User: The target is a bacterial bifunctional deaminase-reductase C-terminal domain-containing protein: MRRVKYFVAMSLDGFIAGPQGEVDWLFMDQDYGMTEFYSSIDTVLLGRKTYEFGVSHGARSYPGVTNIVFSRTLRASEYPEVTVVTADAGETIGGLRNQEGKDIWLVGGSQIFRAALRAGCVDDVIVAVHPMLLGDGIPLLPTPAEMTHLELTDTTRCSSGLVTMSYSVKR

The starting design is a 73-residue minibinder: DEAMEIIDRFLKRFEGDDNMRALLEKARAYLEKNDDPNVKFAIAAFVMAVAAMAEAGGDDDDDDEEEEERRRR

Here is the predicted structure of the unmutated complex.
């Protein structure tokens, strides 16, 4: 069974970006497991804004993988590089998990992450915890949200002070 | 090279944004030292994801049309 994975960078105090979307604090001096992770997936799940902002002036799709975009405003005929889905995200992701294939990267944003968690469609949460306190920002899990229990499956301590933690979601 | 083209296009798009330029310059520097196509695909994908997050300003991927339909009903 394919696994749906949320892989995201985070500050020690739980923010994935500064309050205005600031990301200049992210470490990019090492691979931090990104190549191994990207090689382990064959599909990315994208909200409309995540897709539009990621491709509007660059590549038309995330390279080498199937792109699925959840939107009721994008017309599929205008975006032949991706699959535009107008159906419920939880139902769509549930169907994908039952197919053969490599794992699935839920790219974001954080509201789609929250919705997928509520639907029981997230299997793993992987966080690259940066050694800094932002003090304010966009939280990993937007509120209100129900508590989700996790089980630690792996950790990697990096020389920069970054720690990657992999959790499976307990149901 | 496709990954470097993606980085260069984002550098132009975010020309007036010191926050994103700082990240993009780090990514470019890393790719200049790495020729592995798998590294290039991965870095490009993560840059695309981070750029999307930064541009949205923390807004989630709500469909504006779905919100309008719900409001009308």
């Amino acid at each position: 069974m394919r696994r749906v994975k949320y892989f995201v960078a985070m500050s020690l105090d739980g923010f994935i970006a500064g309050p205005q979307g600031e990301v200049d604090w992210l470490f990019m001096d090492q691979d931090y497991g990104m190549t191994e992770f990207y090689s382990s997936i064959d599909t990315v799940l994208l909200g409309r804004k995540t897709y539009e902002f990621g491709v509007s002036h660059g590549a038309r799709s995330y390279p080498g993988v199937t792109n699925i975009v959840f939107s009721r405003t994008l017309r599929a005929s205008e975006y032949p590089e991706v699959t535009v889905v107008t159906a419920d995200a939880g139902e769509t992701i549930g169907g994908l998990r039952n197919q053969e294939g490599k794992d699935i990267w839920l790219v974001g944003g954080s509201q789609i992450f929250r919705a997928a968690l509520r639907a029981g469609c997230v299997d793993d949460v992987i966080v690259a915890v940066h050694p800094m306190l932002l003090g304010d920002g966009i939280p990993l899990l937007p509120t209100p949200a129900e508590m989700t229990h996790l089980e630690l499956t792996d950790t990697t301590r990096c020389s920069s002070g970054l720690v990657t933690m992999s959790y499976s979601v307990k149901r | 090279d496709e990954a470097m083209e993606i980085i260069d296009r984002f550098l132009k798009r975010f020309e007036g944004d010191d926050n994103m330029r700082a990240l993009l310059e780090k990514a470019r520097a890393y790719l200049e030292k790495n020729d592995d196509p798998n590294v290039k695909f991965a870095i490009a994908a993560f840059v695309m994801a981070v750029a999307a997050m930064a541009e949205a300003g923390g807004d989630d991927d709500d469909d504006d049309e779905e919100e309008e339909e719900r409001r009308r009903r």

How does it sit?

Reply: All structures and binding effects here are computed, not measured. The binder's third helix lies against target Met34, Tyr38, Phe53 and Trp105. Its second helix follows the target loop from Glu22 to Asp31, its first rests near target Gly58, and an acidic stretch reaches target Lys49 and Gln111.

User: Binder Ile6 touches target Ala59, and Phe46 nestles among target Phe7, Met34, Phe37 and Trp105. Does I6L/F46V make the association less stable?

Reply: Yes, it is predicted to be less stable. Leu6 only grazes Ala59, and Val46 keeps just Met34. Valine is probably too short for that aromatic pocket, though either mutation could contribute.

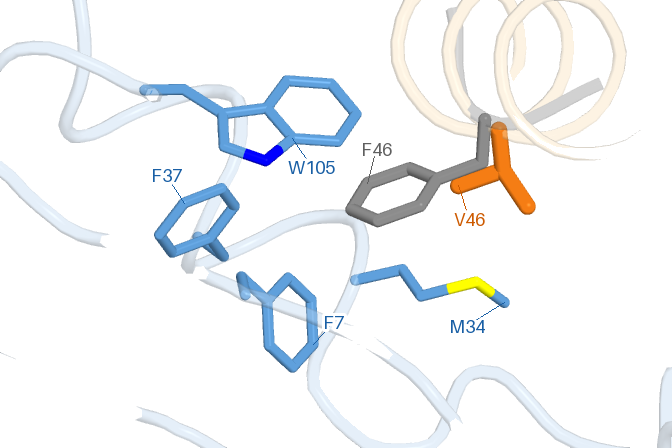
F46V beside target Phe7, Met34, Phe37 and Trp105, with the old side chain gray, the new one orange and target residues blue. Here and below, any dashes link polar atoms that lie close in one sampled model; the discussion ignores those that don't recur across predictions.

User: Binder Ala27 grazes target Met28, while Asp61 hydrogen-bonds to target Lys49, Thr50 and Gly109. Should I expect A27E/D61E to boost binding?

Reply: No, expect a large decline. Glu27 reaches Met28, but Glu61 loses those bonds and rests on target Gln111. The longer side chain may not fit where aspartate meets the target backbone.

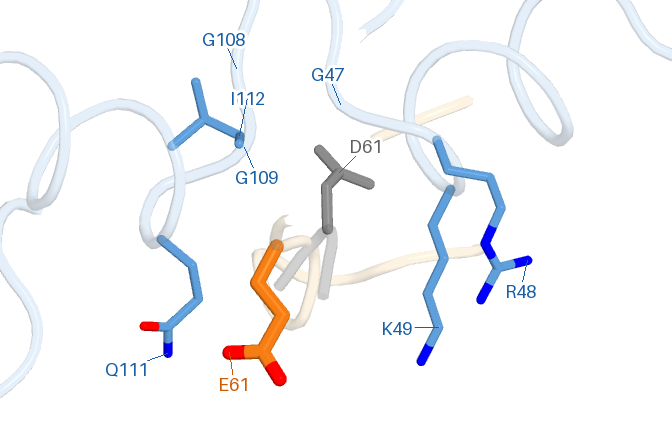
D61E near target Gly47, Lys49, Gly109 and Gln111.

User: Binder Lys26 bonds to the backbone of target Asp24 and Leu26, Phe46 occupies its pocket, and Glu65 has no steady partner. Does K26I/F46V/E65N leave binding unchanged?

Reply: No, predicted binding falls sharply, and no reliable pose emerges. Isoleucine cannot make lysine's side-chain hydrogen bonds, which may compound the loss of the aromatic ring.

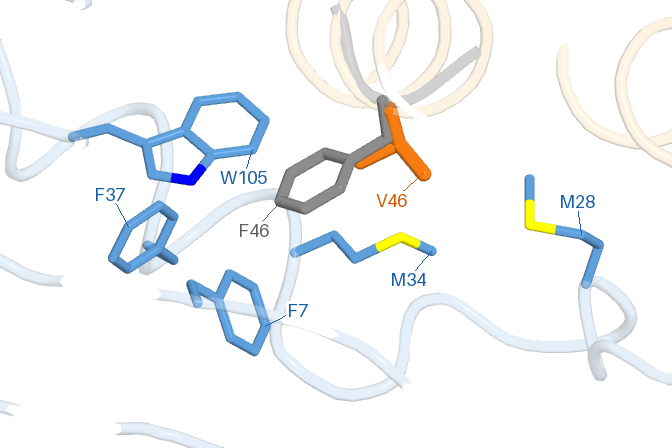
F46V with target Phe7, Met34, Phe37 and Trp105.

User: Binder Ala42 sits against target Thr35 and Tyr38, Val47 brushes target Met28, and Glu66 is free. Does A42G/V47D/E66D weaken or strengthen binding?

Reply: It greatly weakens predicted binding, leaving the binder's placement uncertain. Glycine tends to loosen helices and aspartate is costly to bury, so both could unsettle the third helix.

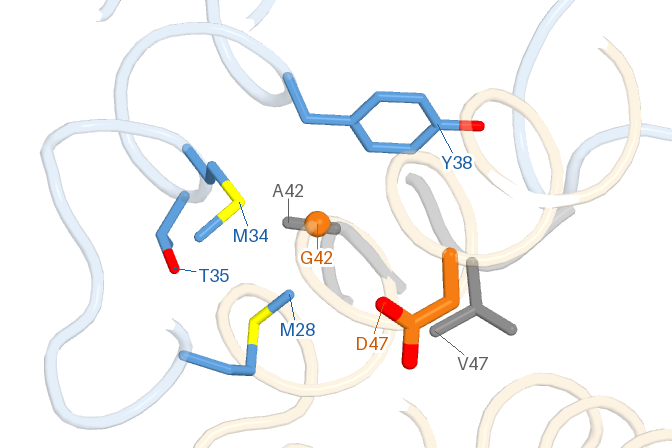
A42G and V47D near target Met28, Thr35 and Tyr38.

User: Binder Asp62 skims target Arg48 and Lys49, and Asp63 touches target Ser71. Estimate whether D62E/D63E improves, impairs or maintains binding.

Reply: It likely maintains it. Neither glutamate finds a lasting partner, suggesting the old contacts contribute little. The starting design remains the best so far.

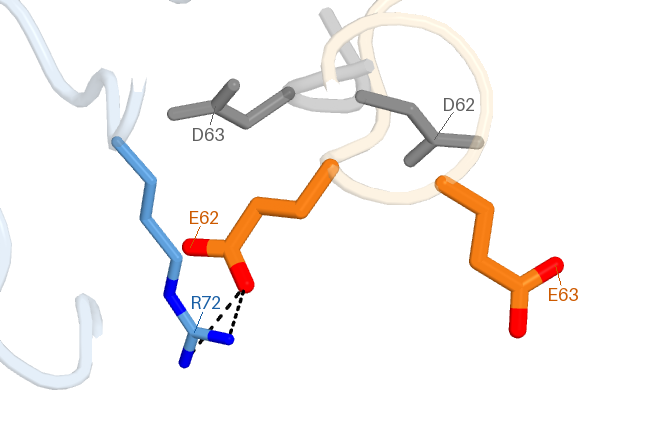
D62E and D63E near target Arg72, with the old binder overlaid on the new pose.

User: Binder Leu23 touches target Leu26, Tyr30 lies along target Asp29 to Asp31, and Asn38 grazes target Thr35 and Ser39. How would you describe the impact of L23F/Y30L/N38R?

Reply: Positive, most likely. Phe23 spans target Leu26 and Met28, Leu30 meets target Met28 and Gln30, and Arg38 stays peripheral. Better nonpolar cover of Met28 may outweigh Tyr30's lost hydrogen bond, though no mutation is isolated. All three carry forward into the best design so far.

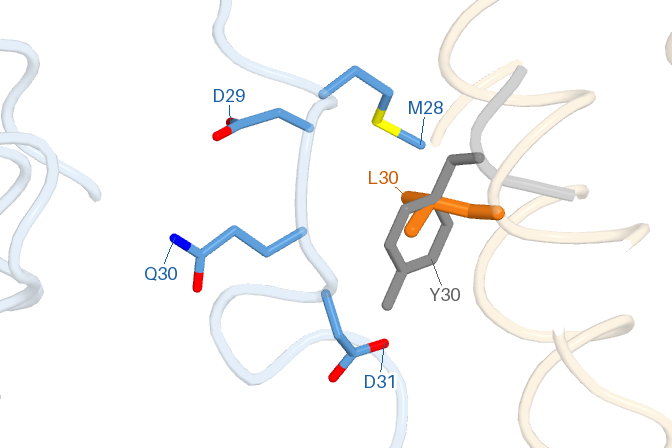
Y30L beside target Met28, Asp29, Gln30 and Asp31.

User: Binder Ala44 brushes target Pro63, Asp64 pairs with target Arg48 and Ser71, and Arg72 is free. Does A44R/D64R/R72M make the association less stable?

Reply: No, modelled stability is about the same. Arg64 loses its partners and Met72 finds none, while Arg44 bonds to the backbone of target Ser61. Gain and loss may cancel.

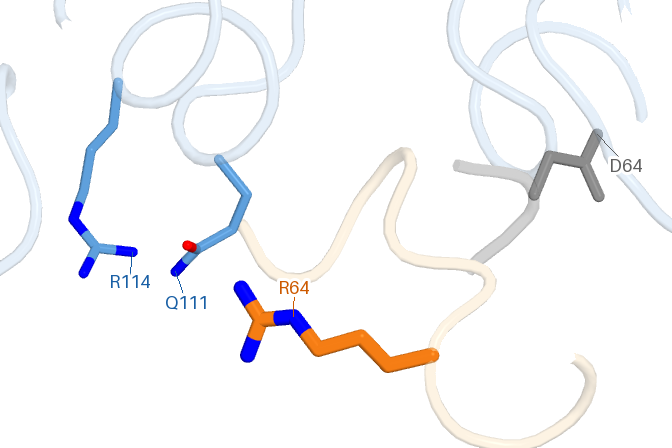
D64R near target Gln111 and Arg114, with the old binder overlaid on the new pose.

User: Binder Arg13 bonds to the backbone of target Phe53 and Val55, Ala27 touches target Met28, and Asp59 grazes target Lys49. Should I expect R13S/A27W/D59Q to boost binding?

Reply: No, expect a decline. Ser13 bonds to target His57, Trp27 reaches target Met28 and Met34, and Gln59 meets target Gln111. The pose shifts, however, and binder Phe23 leaves target Leu26. Tryptophan's bulk may be displacing the second helix.

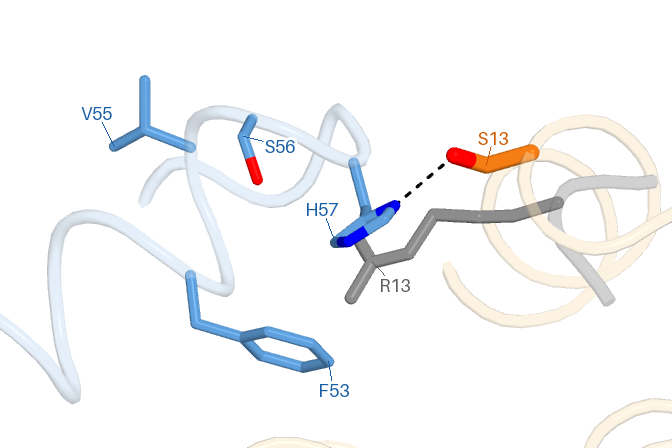
R13S near target Phe53, Val55 and His57.

User: Binder Asn19 touches target Asp24, and Met48 lies against target Gly54, Val55 and Tyr62. Does N19S/M48L leave binding unchanged?

Reply: Yes, essentially unchanged in the prediction. Ser19 hydrogen-bonds to target Val23 and Asp24, while Leu48 keeps only Tyr62. Both substitutions may be conservative enough to be tolerated.

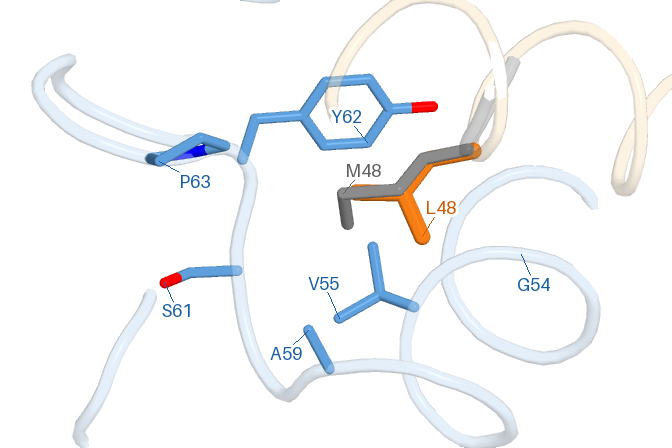
M48L beside target Gly54, Val55 and Tyr62.

User: Binder Gly57 skims target Pro19 to Gly21, and Glu65 has no steady contact. Does G57A/E65G weaken or strengthen binding?

Reply: Neither; predicted binding holds steady. Ala57 just brushes target Ile138 and Gly65 stays free, so both positions seem marginal.

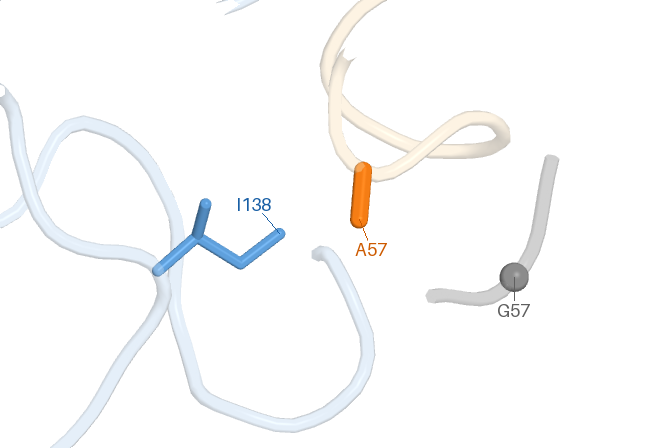
G57A near target Ile138, with the old binder overlaid on the new pose.

User: Binder Met48 touches target Gly54, Val55 and Tyr62, and Glu68 forms a salt bridge with target Arg72. Estimate whether M48F/E68D improves, impairs or maintains binding.

Reply: It likely impairs it. Phe48 trades Val55 for target Ala59, and Asp68 loses the bridge. The rigid ring may fit less well than methionine or leucine, or the shorter acid may be responsible.

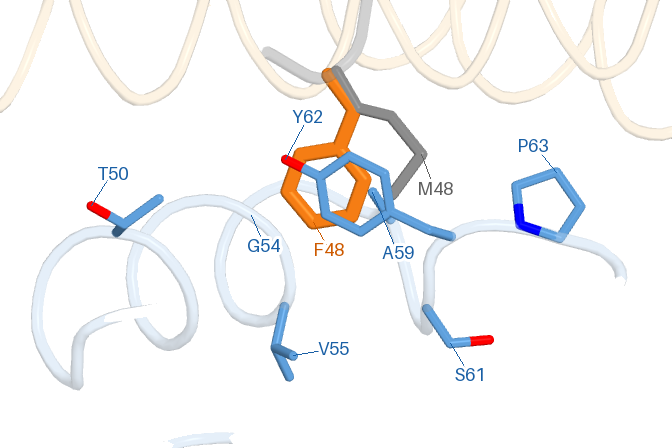
M48F among target Gly54, Val55, Ala59 and Tyr62.

User: Binder Arg9 touches target Ser56, Arg13 bonds to the target backbone, and Asp59 grazes target Lys49. How would you describe the impact of R9Q/R13E/D59E?

Reply: Negligible, most likely. Gln9 makes only glancing contact, Glu13 rests on target His57, and Glu59 forms a salt bridge with Lys49. Arg13's bonds appear dispensable, at least in this combination.

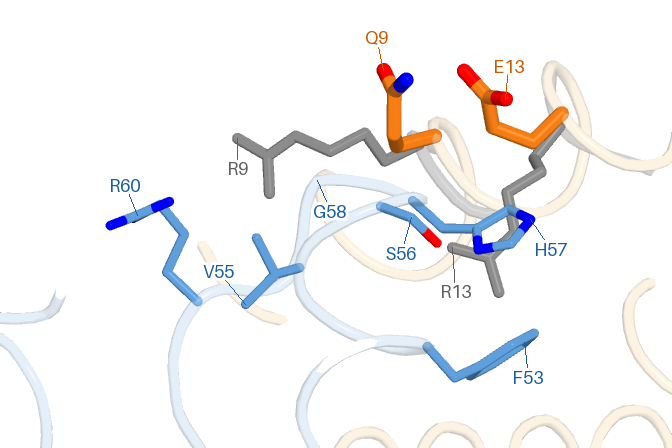
R9Q and R13E near target Phe53, Ser56 and His57.

User: Binder Phe23 covers target Leu26 and Met28, and Leu30 touches target Met28 and Gln30. Does F23M/L30A make the association less stable?

Reply: Yes, the modelled association is less stable. Met23 touches target Val23 instead, Ala30 loses contact, and binder Ala27 also leaves Met28. Uncovering that nonpolar patch is the probable cost.

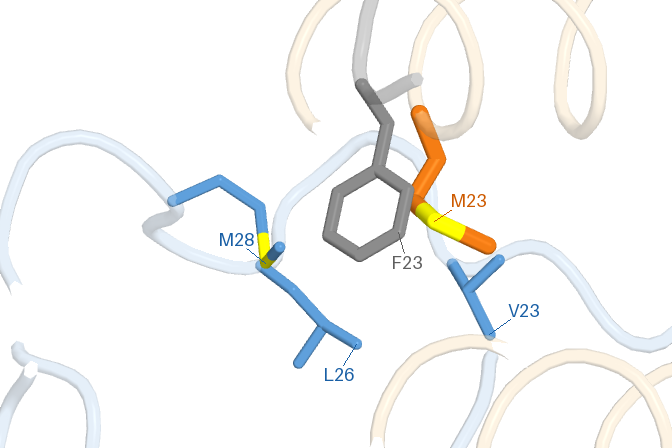
F23M beside target Val23, Leu26 and Met28.

User: Binder Leu30 rests on target Met28 and Gln30, and Arg71 brushes target Arg72. Should I expect L30N/R71F to boost binding?

Reply: No, expect no change. Asn30 bonds to the backbone of Met28, and Phe71 settles among target Ile93, Ile112 and Ala115. That new packing may offset losing leucine, but the contacts don't settle it.

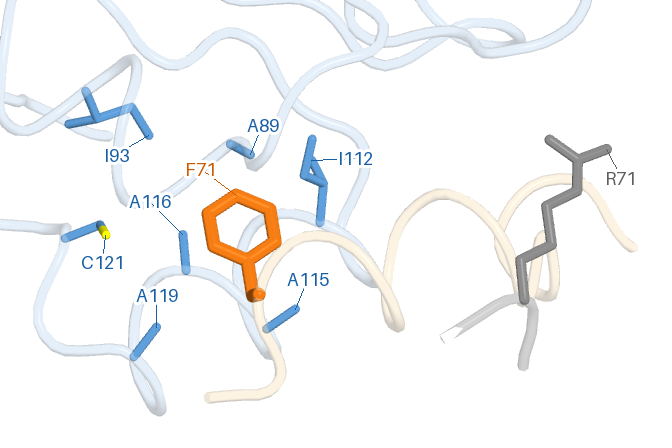
R71F among target Ala89, Ile93, Ile112 and Ala115, with the old binder overlaid on the new pose.

User: Binder Phe41 touches target Tyr38, Pro63 and Gly64, and Val50 touches target Val23 and Leu26. Does F41L/V50I leave binding unchanged?

Reply: No, predicted binding goes up. Leu41 keeps Tyr38 and Pro63, and Ile50 keeps both partners. The contacts don't explain the gain, though isoleucine's extra carbon may fill space better. Both mutations join the best design so far.

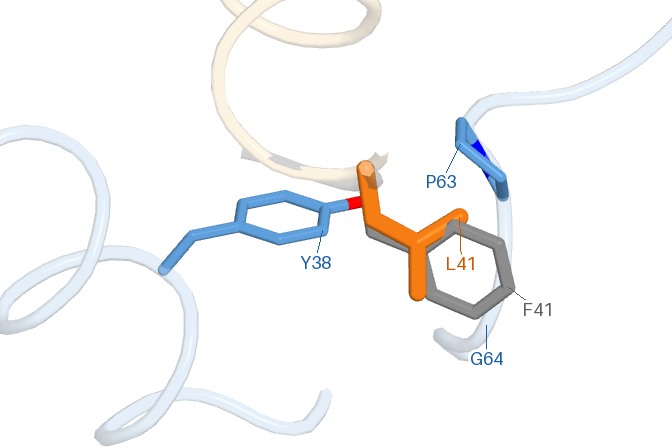
F41L beside target Tyr38, Pro63 and Gly64.

User: Binder Ala3 has no steady contact, and Asn19 now hydrogen-bonds to target Val23 and Asp24. Does A3P/N19S weaken or strengthen binding?

Reply: Neither; it is computed to stay level. Ser19 reproduces asparagine's contacts, and Pro3 stays clear of the target, near the helix's start, where proline is often tolerated.

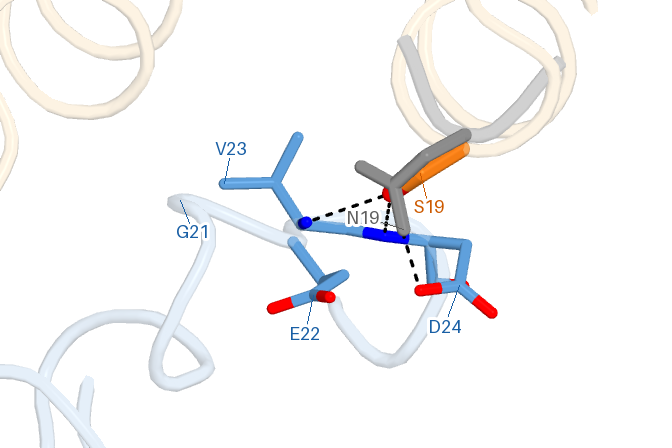
N19S beside target Glu22, Val23 and Asp24.

User: Which design comes out best overall?

Reply: The L23F/Y30L/N38R/F41L/V50I mutant, which is predicted to bind better than the start, with a confidently modelled interface: DEAMEIIDRFLKRFEGDDNMRAFLEKARALLEKNDDPRVKLAIAAFVMAIAAMAEAGGDDDDDDEEEEERRRR

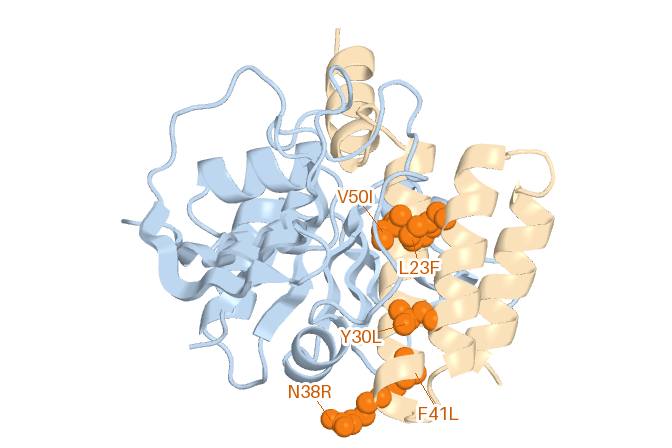
The final complex, with the target pale blue, the binder pale orange and the changed side chains as orange spheres.

User: What does this target want from a binder?

Reply: The predictions favor a nonpolar core, though each preference is inferred from combined mutations. On the binder, that means Phe46 in the pocket by target Trp105, Phe23 and Ile50 over target Leu26, Leu41 and Ala42 against target Tyr38, and methionine or leucine at 48. Around it, they favor asparagine or serine at binder position 19, leucine or possibly asparagine at 30, and keeping Lys26, Asp61 and Glu68.

They argue against shrinking binder Phe46, stripping both 23 and 30, lengthening Asp61, putting bulky rings at 27 or 48, and introducing glycine at 42 together with aspartate at 47. Extra contacts at the edges do not by themselves bring better predicted binding.